The target is a DUF5082 domain-containing protein from Streptococcus, possibly just one domain of it: MGKIVDNEIYAQNARNCQINGDQKKQEADNAGAKIERLNAAKKILEEQLVLLNGKIDGAEKFFNGSAGDWKGDLKNECKFHFERGIKNLSEMENNYQDTLKNINGELVKLKASQIDLLGAAQSFWDQAQSWWNSIQ

The starting design is a 93-residue minibinder: MEEEIEKLKAELLEILEELAETNPDVDPEMIEKLKKVVSDPSLSNPHSLERLELVISAIPDEYPDKITEATAIKLADLENRIGDIKKKKAAAA

The predicted pose of the binder on its target:
């Protein structure tokens, strides 16, 4: 009677630990899905930054090469519009860099959470195995 | 296979130590957290390799301006080797 009741308690404890471990694994998988989506968004943003930096560099080289010989009021007017355009592109680049920084921060948070959740899942599964091993 | 995993862990720990030594801006608490995950003795645990993969992938996200080309190559090599080990374990099961 005592061994049969104890074995049922151990089996119930093992099943509860298994359920808890499985829940932590599901939470880890949910974090993994979010990580996958953020990595896709990050790749797109990185590609756009390369294109934008190429446009800024090309515009600077064109203006410095072509506009360097201009004189007087025409040069000053052209320089004003060029500098305004470069400022606008640089603000776009800053916004993209800020967004990339935010994505990287979220990726680190999700990966740290997934690491902890997988560790917790394994701890619960180890406890479940310990309870199974206690059954006589 | 366990010898291969221990070699991978040692190489990853060396990368983390190099990052801390060469970059004074690196948060030592984050480095220690990552090193604890890498040092977890339950290597035969099916999720230990997945946690190592997460550490490897988190390094460039946390330190995007601190990763040299040489370090990125080392990290990619570690990822490939862990993937190969996971395929071998899945096939053996």
């Amino acid at each position: 009677m005592g061994k049969i009741v104890d074995n049922e308690i151990y089996a119930q404890n093992a099943r509860n630990c298994q359920i808890n471990g499985d829940q932590k694994k599901q939470e880890a998988d949910n974090a993994g899905a979010k990580i996958e989506r953020l990595n896709a968004a990050k790749k797109i943003l990185e590609e756009q930054l390369v294109l934008l930096n190429g446009k800024i560099d090309g515009a600077e080289k064109f203006f410095n090469g072509s506009a360097g010989d201009w004189k007087g009021d025409l040069k000053n007017e052209c320089k004003f519009h060029f500098e305004r355009g470069i400022k606008n592109l640089s603000e776009m680049e800053n916004n993209y860099q800020d967004t990339l920084k935010n994505i990287n921060g979220e990726l680190v948070k999700l990966k740290a959470s997934q690491i902890d959740l997988l560790g917790a899942a394994q701890s619960f599964w180890d406890q479940a195995q310990s309870w199974w091993n206690s059954i006589q | 296979m366990e010898e291969e995993i221990e070699k991978l862990k040692a190489e990853l720990l060396e990368i983390l130590e190099e990052l801390a030594e060469t970059n004074p801006d690196v948060d030592p608490e984050m480095i220690e957290k990552l090193k604890k995950v890498v040092s977890d003795p339950s290597l035969s645990n099916p999720h230990s390799l997945e946690r190592l993969e997460l550490v490897i992938s988190a390094i460039p996200d946390e330190y995007p301006d601190k990763i040299t080309e040489a370090t990125a190559i080392k990290l990619a090599d570690l990822e490939n080797r862990i993937g190969d080990i996971k395929k071998k374990k899945a096939a053996a099961a």

Every structure and every verdict on binding here comes from prediction, and none has been measured.

## Mutant S44P

Is S44P bad news for predicted binding? Yes, it suffers. The binder's Ser44 sits in a loop, and neither it nor the proline keeps in touch with the target, so contacts do not explain the loss. Proline may restrict the loop unhelpfully. The starting design remains the incumbent, the best so far.

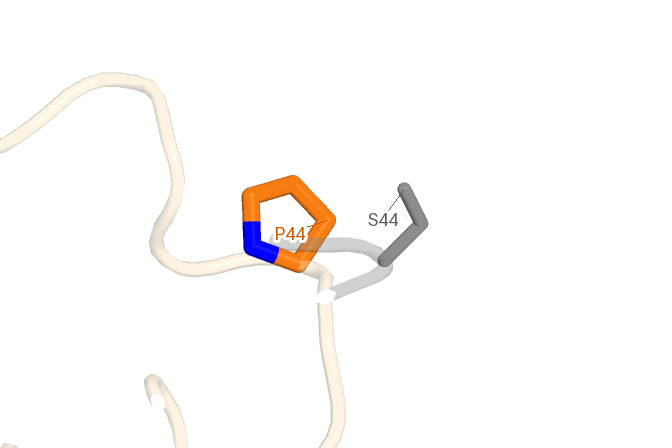
S44P, with the old side chain gray and the new one orange; target residues would be blue, but none is close enough to draw. The close-ups each come from a single predicted structure, whose polar contacts are dashed; some don't hold up in repeat predictions, and the text doesn't count them.

## Mutant E62A

Would ordering E62A give you a better binder? Yes, the prediction is for a better one. On the binder's third helix, glutamate and alanine both only graze the target's Val108. Elsewhere, binder Met30 gains contact with Val108, while binder Asn45, His47 and Leu54 lose touch with target Gln122, Trp125 and Lys111, respectively. A small, uncharged helix former may sit more comfortably beside the valine. E62A is carried forward.

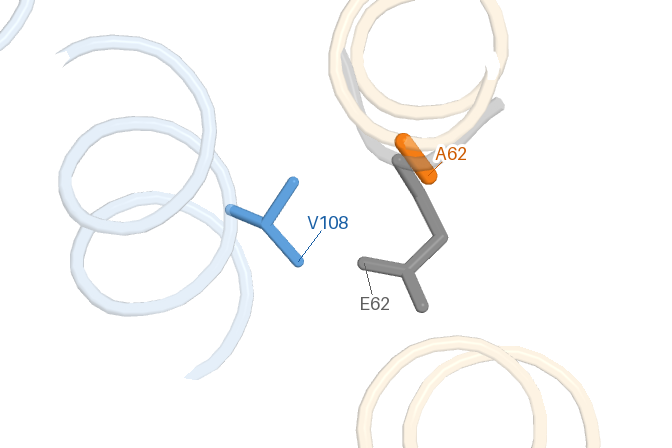
E62A beside the target's Val108.

## Mutant H47N

With H47N, would the binder hold the target more firmly? Yes, more firmly, as modelled. His47, early in the binder's third helix, only brushes the target's Gln122. Asparagine settles against it, as does the binder's neighboring Ser48. The smaller polar side chain plausibly lets this end of the helix fit better. H47N joins E62A in the incumbent.

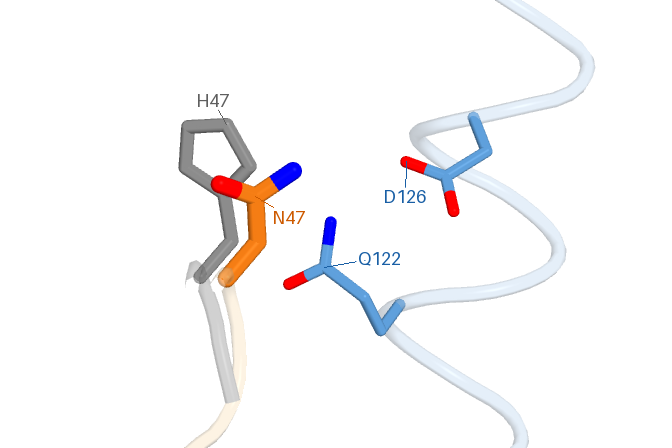
H47N with the target's Gln122 and Asp126.

## Mutant E17D

What is the net effect of E17D on binding? A predicted net loss. Position 17, in the binder's first helix, makes no lasting target contact with either residue, yet binder Lys33 leaves target Ala112 and binder Ser48 leaves target Gln122. Aspartate favors helices less than glutamate, so the harm may travel through the fold. The mutation is dropped.

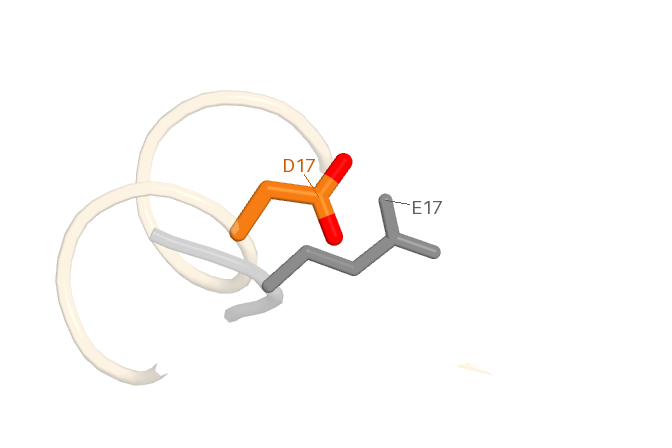
E17D, with no target residue near enough to draw.

## Mutant M30H, V37Y, S48E, A62S

Do M30H, V37Y, S48E and A62S together spell trouble? Yes, predicted binding suffers badly. In the incumbent, Met30 and Val37 of the second helix lie against the target's Val108 and Ile115, Ser48 meets target Gln122, and Ala62 skims Val108. The mutant cannot be placed reliably on the target. Adding bulk and polarity at hydrophobic contacts could be responsible, but no single mutation can be blamed. All are discarded.

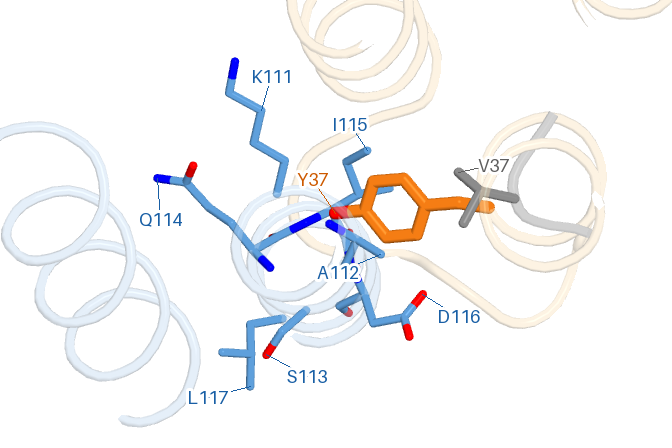
V37Y, with the mutant laid onto the earlier pose, beside target residues Lys111 through Leu117.

## Mutant N47E

Would N47E make for a better binder? No, it is expected to make a worse one. The binder's Asn47 rests on target Gln122, whereas glutamate lies against target Trp125. The binder's Lys33 and Ser48 also lose their holds on Ala112 and Gln122. A negative charge may be unwelcome so near the target's Asp126. Asn47 stays.

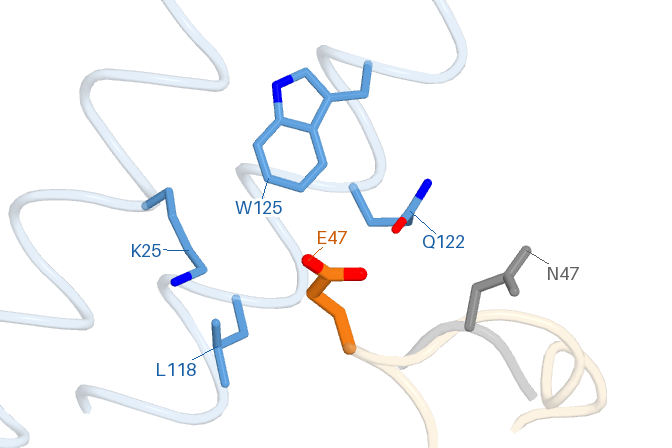
N47E, with the old binder laid onto the new pose, near the target's Lys25, Leu118, Gln122 and Trp125.

## Mutant E50D

Would the binder grip more tightly with E50D? No, less tightly, by prediction. Glu50, on the binder's third helix, leans against the target's Leu118. Aspartate loses that contact, and binder Ser48 parts from target Gln122. Since the charge is unchanged, the likely problem is a side chain too short to reach the leucine. The incumbent stands.

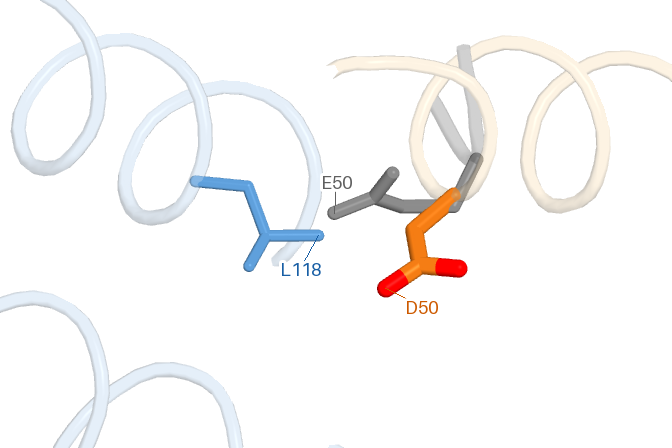
E50D beside the target's Leu118.

## Mutant A62G

Where does A62G leave binding on balance? At a computed net loss. Like alanine, glycine at binder position 62 makes only glancing contact with the target's Val108, so the contacts offer no explanation. Glycine's flexibility probably destabilizes the helix, which would explain why shrinking helps only as far as alanine. Ala62 is kept.

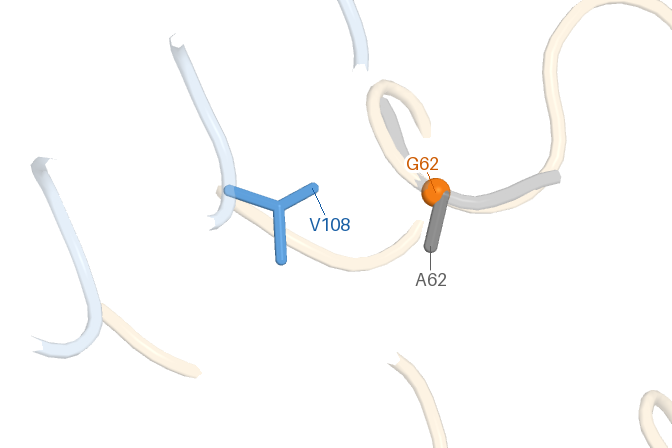
A62G beside the target's Val108.

## Mutant D61Y

Is D61Y bad news? Yes, modelled binding falls steeply. Asp61, on the binder's third helix, forms salt bridges with the target's Lys42 and Lys111 and nestles against its Leu107. With tyrosine, no trustworthy bound arrangement emerges. The ring removes the charge pairing and may also be too large for the space. Asp61 stays.

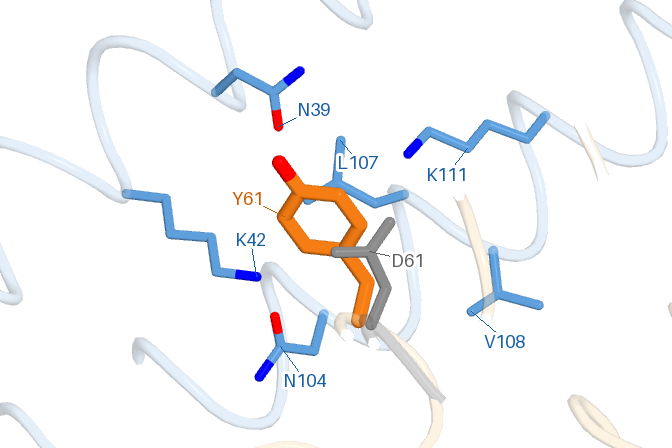
D61Y, with the mutant laid onto the earlier pose, among the target's Asn39, Lys42, Asn104, Leu107, Val108 and Lys111.

## Mutant R51W

Would ordering R51W get you a better binder? No, a far worse one is predicted. Arg51, on the binder's third helix, lies across the target's Ile115, Leu118 and Gly119. The tryptophan mutant finds no convincing position on the target. A slender, flexible chain seems to follow this surface in a way that a broad, rigid ring cannot, however hydrophobic. Arg51 is retained.

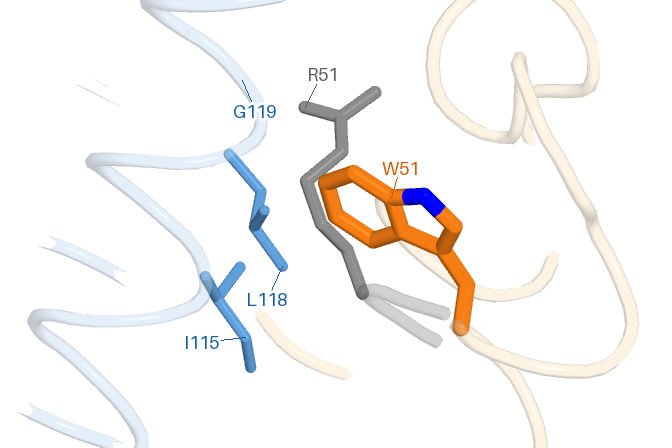
R51W with the target's Ile115, Leu118 and Gly119.

## Mutant D61N

Given D61N, would the binder hold on more firmly? No, the modelled hold is weaker. Asparagine at binder position 61 gives up the salt bridges to target Lys42 and Lys111. It instead hydrogen-bonds to target Asn104 and Lys111, and still touches Leu107. Binder Leu54 gains Lys111, while binder Lys33 and Ser48 lose contacts. With size nearly unchanged, the result suggests that these hydrogen bonds do not repay the lost charge. The incumbent is unchanged.

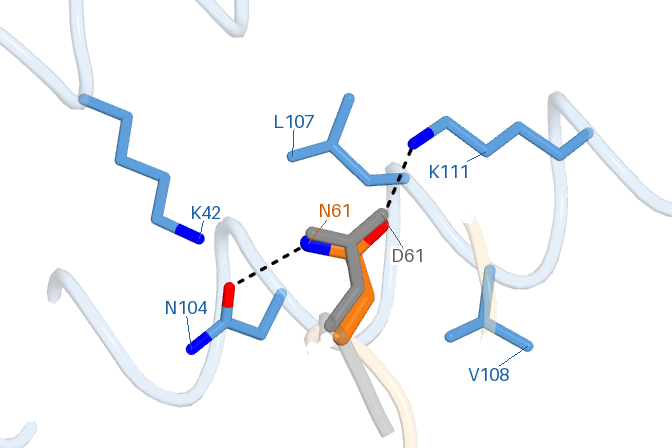
D61N among the target's Lys42, Asn104, Leu107, Val108 and Lys111.

## Mutant L54V

What does L54V do to binding overall? It brings a predicted net loss. Leu54, midway along the binder's third helix, sits against the target's Gln114 and Ile115. Valine keeps both and adds Lys111, but binder Glu50 now comes near the like-charged target Asp29, and binder Ser48 leaves Gln122. The shorter side chain may shift how the helix is seated. Leu54 stays.

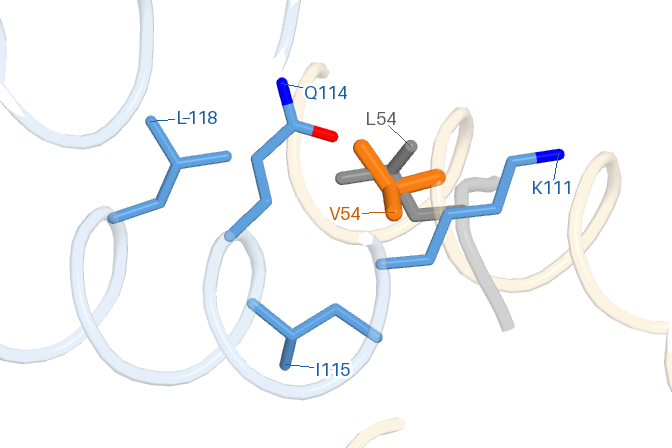
L54V with the target's Lys111, Gln114, Ile115 and Leu118.

## Mutant A58L

Does A58L hurt predicted binding? No, the news is neutral. Ala58, on the binder's third helix, touches the target's Lys111, and leucine extends to its Val108 and Ala112 as well. Binder Leu54 gains Lys111, but binder Met30, Lys33 and Ser48 lose Val108, Ala112 and Gln122, respectively. Leucine appears largely to take over surface that other residues were covering. It is not adopted.

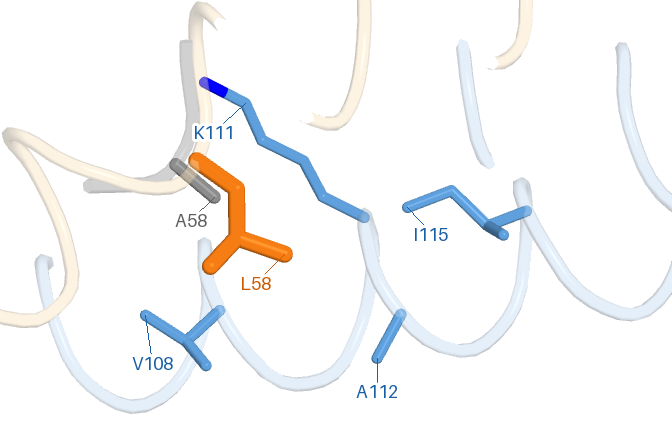
A58L with the target's Val108, Lys111, Ala112 and Ile115.

## Mutant N45Y

Would you get a better binder from N45Y? No, a worse one is expected. Asn45, in the loop before the binder's third helix, hydrogen-bonds to the target's Asp126. Tyrosine makes no persistent contact, and binder Ser48 loses target Gln122. The ring apparently cannot present its hydroxyl where the short amide did its work. Asn45 is kept.

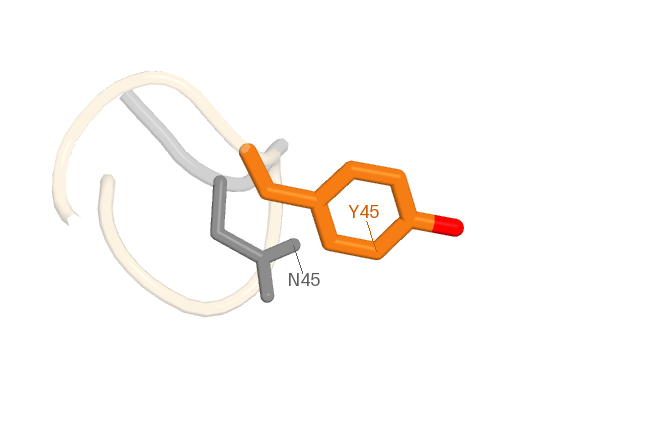
N45Y, with the old binder laid onto the new pose and no target residue near enough to draw.

## Mutant L43Y, N47H, R51K, V55A

Would L43Y, N47H, R51K and V55A together tighten the hold? No, they are predicted to loosen it. In the binder's loop, Tyr43 loses leucine's faint contact with target Ile115, while Ala55 grazes that residue as valine did. His47 trades target Gln122 for Lys25, Leu118 and Trp125, and binder Ser48 also leaves Gln122. Lys51 keeps target Ile115 and Leu118 but misses Gly119. Histidine has already fared worse than asparagine at 47, so it may contribute, but the blame cannot be apportioned. None is carried forward.

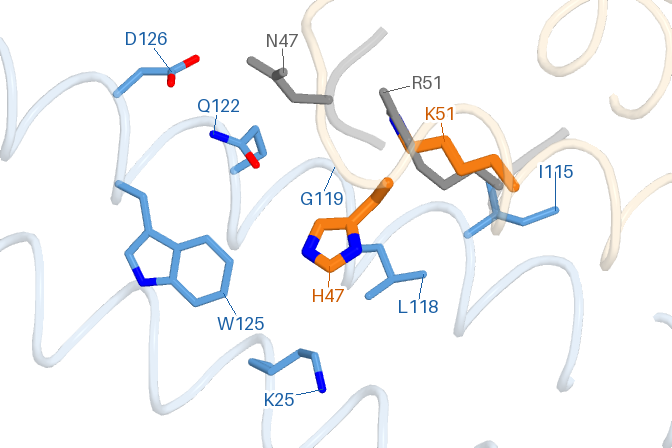
R51K and N47H with the target's Lys25, Ile115, Leu118, Gly119, Gln122, Trp125 and Asp126.

## Mutant L54I, A58V, D61I, P64A

What is the net effect of L54I, A58V, D61I and P64A? About none, as computed. The binder's Ile54 adds target Lys111 to leucine's contacts, Val58 adds Val108, and Ala64 loses proline's light touch on Asn104. Ile61 abandons the salt bridges and lies against target Asn104, Leu107, Val108 and Lys111.

Elsewhere, binder Asn47 hydrogen-bonds to the backbone of target Leu118 and binder Glu50 pairs with target Lys25, while binder Met30, Lys33 and Val37 lose contacts. These gains and the added hydrophobic packing may offset the losses, so Asp61 is replaceable in this company. The incumbent stays.

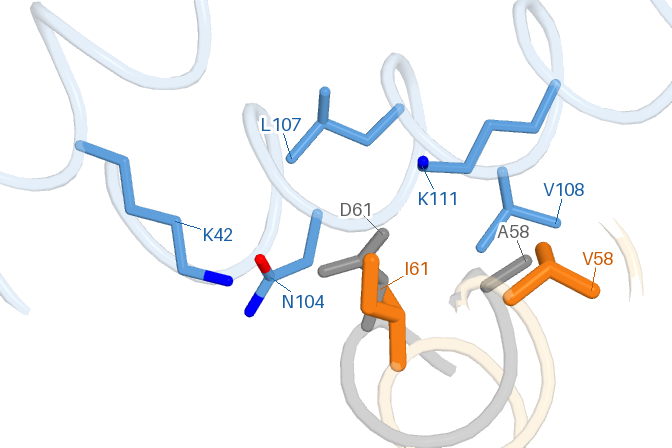
D61I and A58V with the target's Lys42, Asn104, Leu107, Val108 and Lys111.

## Mutant K33Y, N47V, E50K, A58I

Are K33Y, N47V, E50K and A58I bad news? No, good news: predicted binding rises. On the binder's second helix, Lys33 simply touches target Ala112. Tyrosine lies against both Ala112 and Asp116, hydrogen-bonding to the former's backbone and to the latter. Binder Val47 moves from target Gln122 to Leu118, Lys50 keeps glutamate's contact with Leu118, and Ile58 covers Val108 as well as Lys111.

Binder Arg51 gains a hydrogen bond to the backbone of target Ile115, and binder Leu54 and Ser57 press against Lys111. Ser57 loses its backbone hydrogen bond there, and binder Met30 and Ser48 lose their contacts. Tyrosine's mix of packing and hydrogen bonding plausibly helps, as may better cover of the hydrophobic residues, but the credit belongs to the set. This mutant becomes the incumbent.

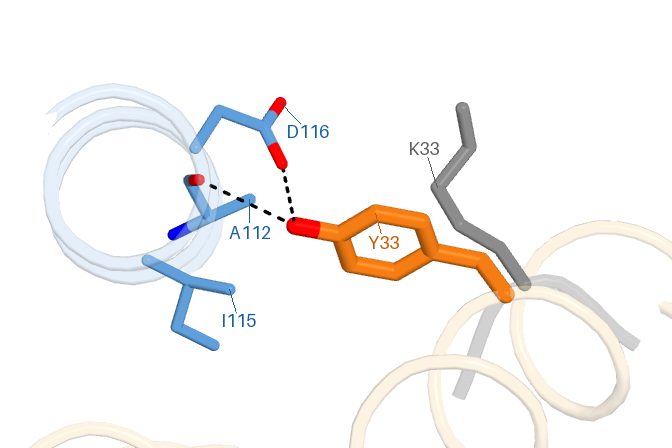
K33Y, with the old binder laid onto the new pose, beside the target's Ala112, Ile115 and Asp116.

## Mutant R51D

Would ordering R51D improve on the binder you have now? No, it is predicted to be far worse. The binder's Arg51 spans target Ile115, Leu118 and Gly119 and hydrogen-bonds to the Ile115 backbone. Aspartate keeps none of this. Binder Val47 and Lys50 also leave Leu118, and binder Tyr33 no longer rests against target Asp116. A short, negative side chain seems unable either to cover this patch or to donate the hydrogen bond. Arg51 stays.

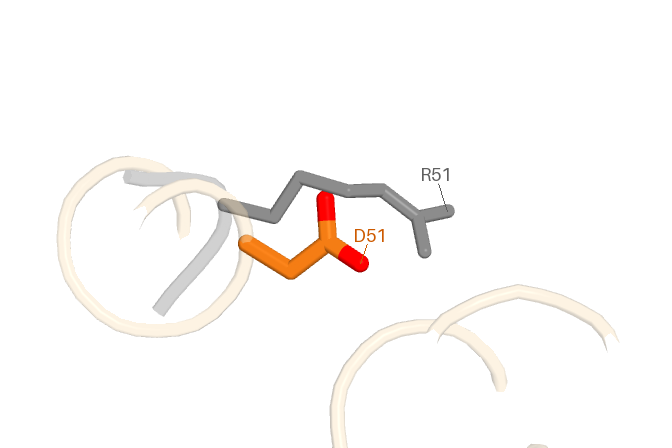
R51D, with the old binder laid onto the new pose and no target residue near enough to draw.

## What this target wants

The best design differs from the start by K33Y, H47V, E50K, A58I and E62A. It is predicted to bind far better, with a confidently modelled interface: MEEEIEKLKAELLEILEELAETNPDVDPEMIEYLKKVVSDPSLSNPVSLKRLELVISIIPDAYPDKITEATAIKLADLENRIGDIKKKKAAAA

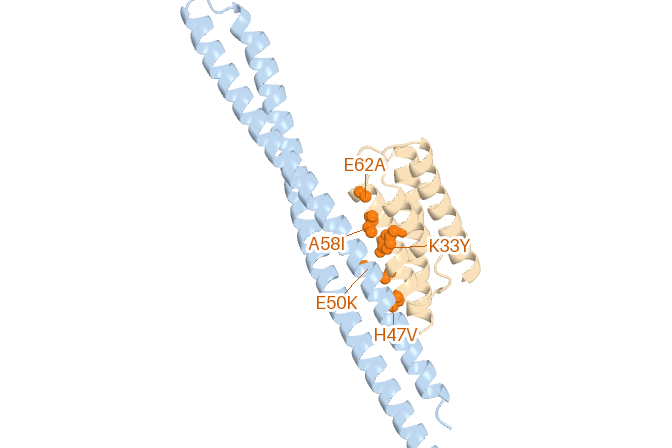
The final complex, with the target pale blue, the binder pale orange and the side chains that differ from the start as orange spheres.

The predictions favor a binder whose third helix, supported by its second, follows the target's helical face from Leu107 to Gly119. At binder position 51, they favor long, flexible arginine across target Ile115, Leu118 and Gly119. At 61, they favor aspartate between target Lys42 and Lys111, although isoleucine comes out about even alongside other mutations. Binder Leu54 and Val37 provide hydrophobic cover for target Ile115, and binder Ser57 hydrogen-bonds to Lys111.

Binder position 50 seems to need enough length to reach target Leu118, and 62 does best with alanine. Tyr33 at target Ala112 and Asp116, Val47 and Lys50 at Leu118, and Ile58 at Val108 and Lys111 are favored as a group.

The predictions argue most strongly against tryptophan or aspartate at binder position 51 and tyrosine at 61. They also disfavor asparagine at 61, glutamate at 47, tyrosine at 45, and shorter side chains at 50 and 54. Even with little or no target contact, Asp17, Pro44 and Gly62 all lower predicted binding, which suggests that the binder's own shape needs preserving too.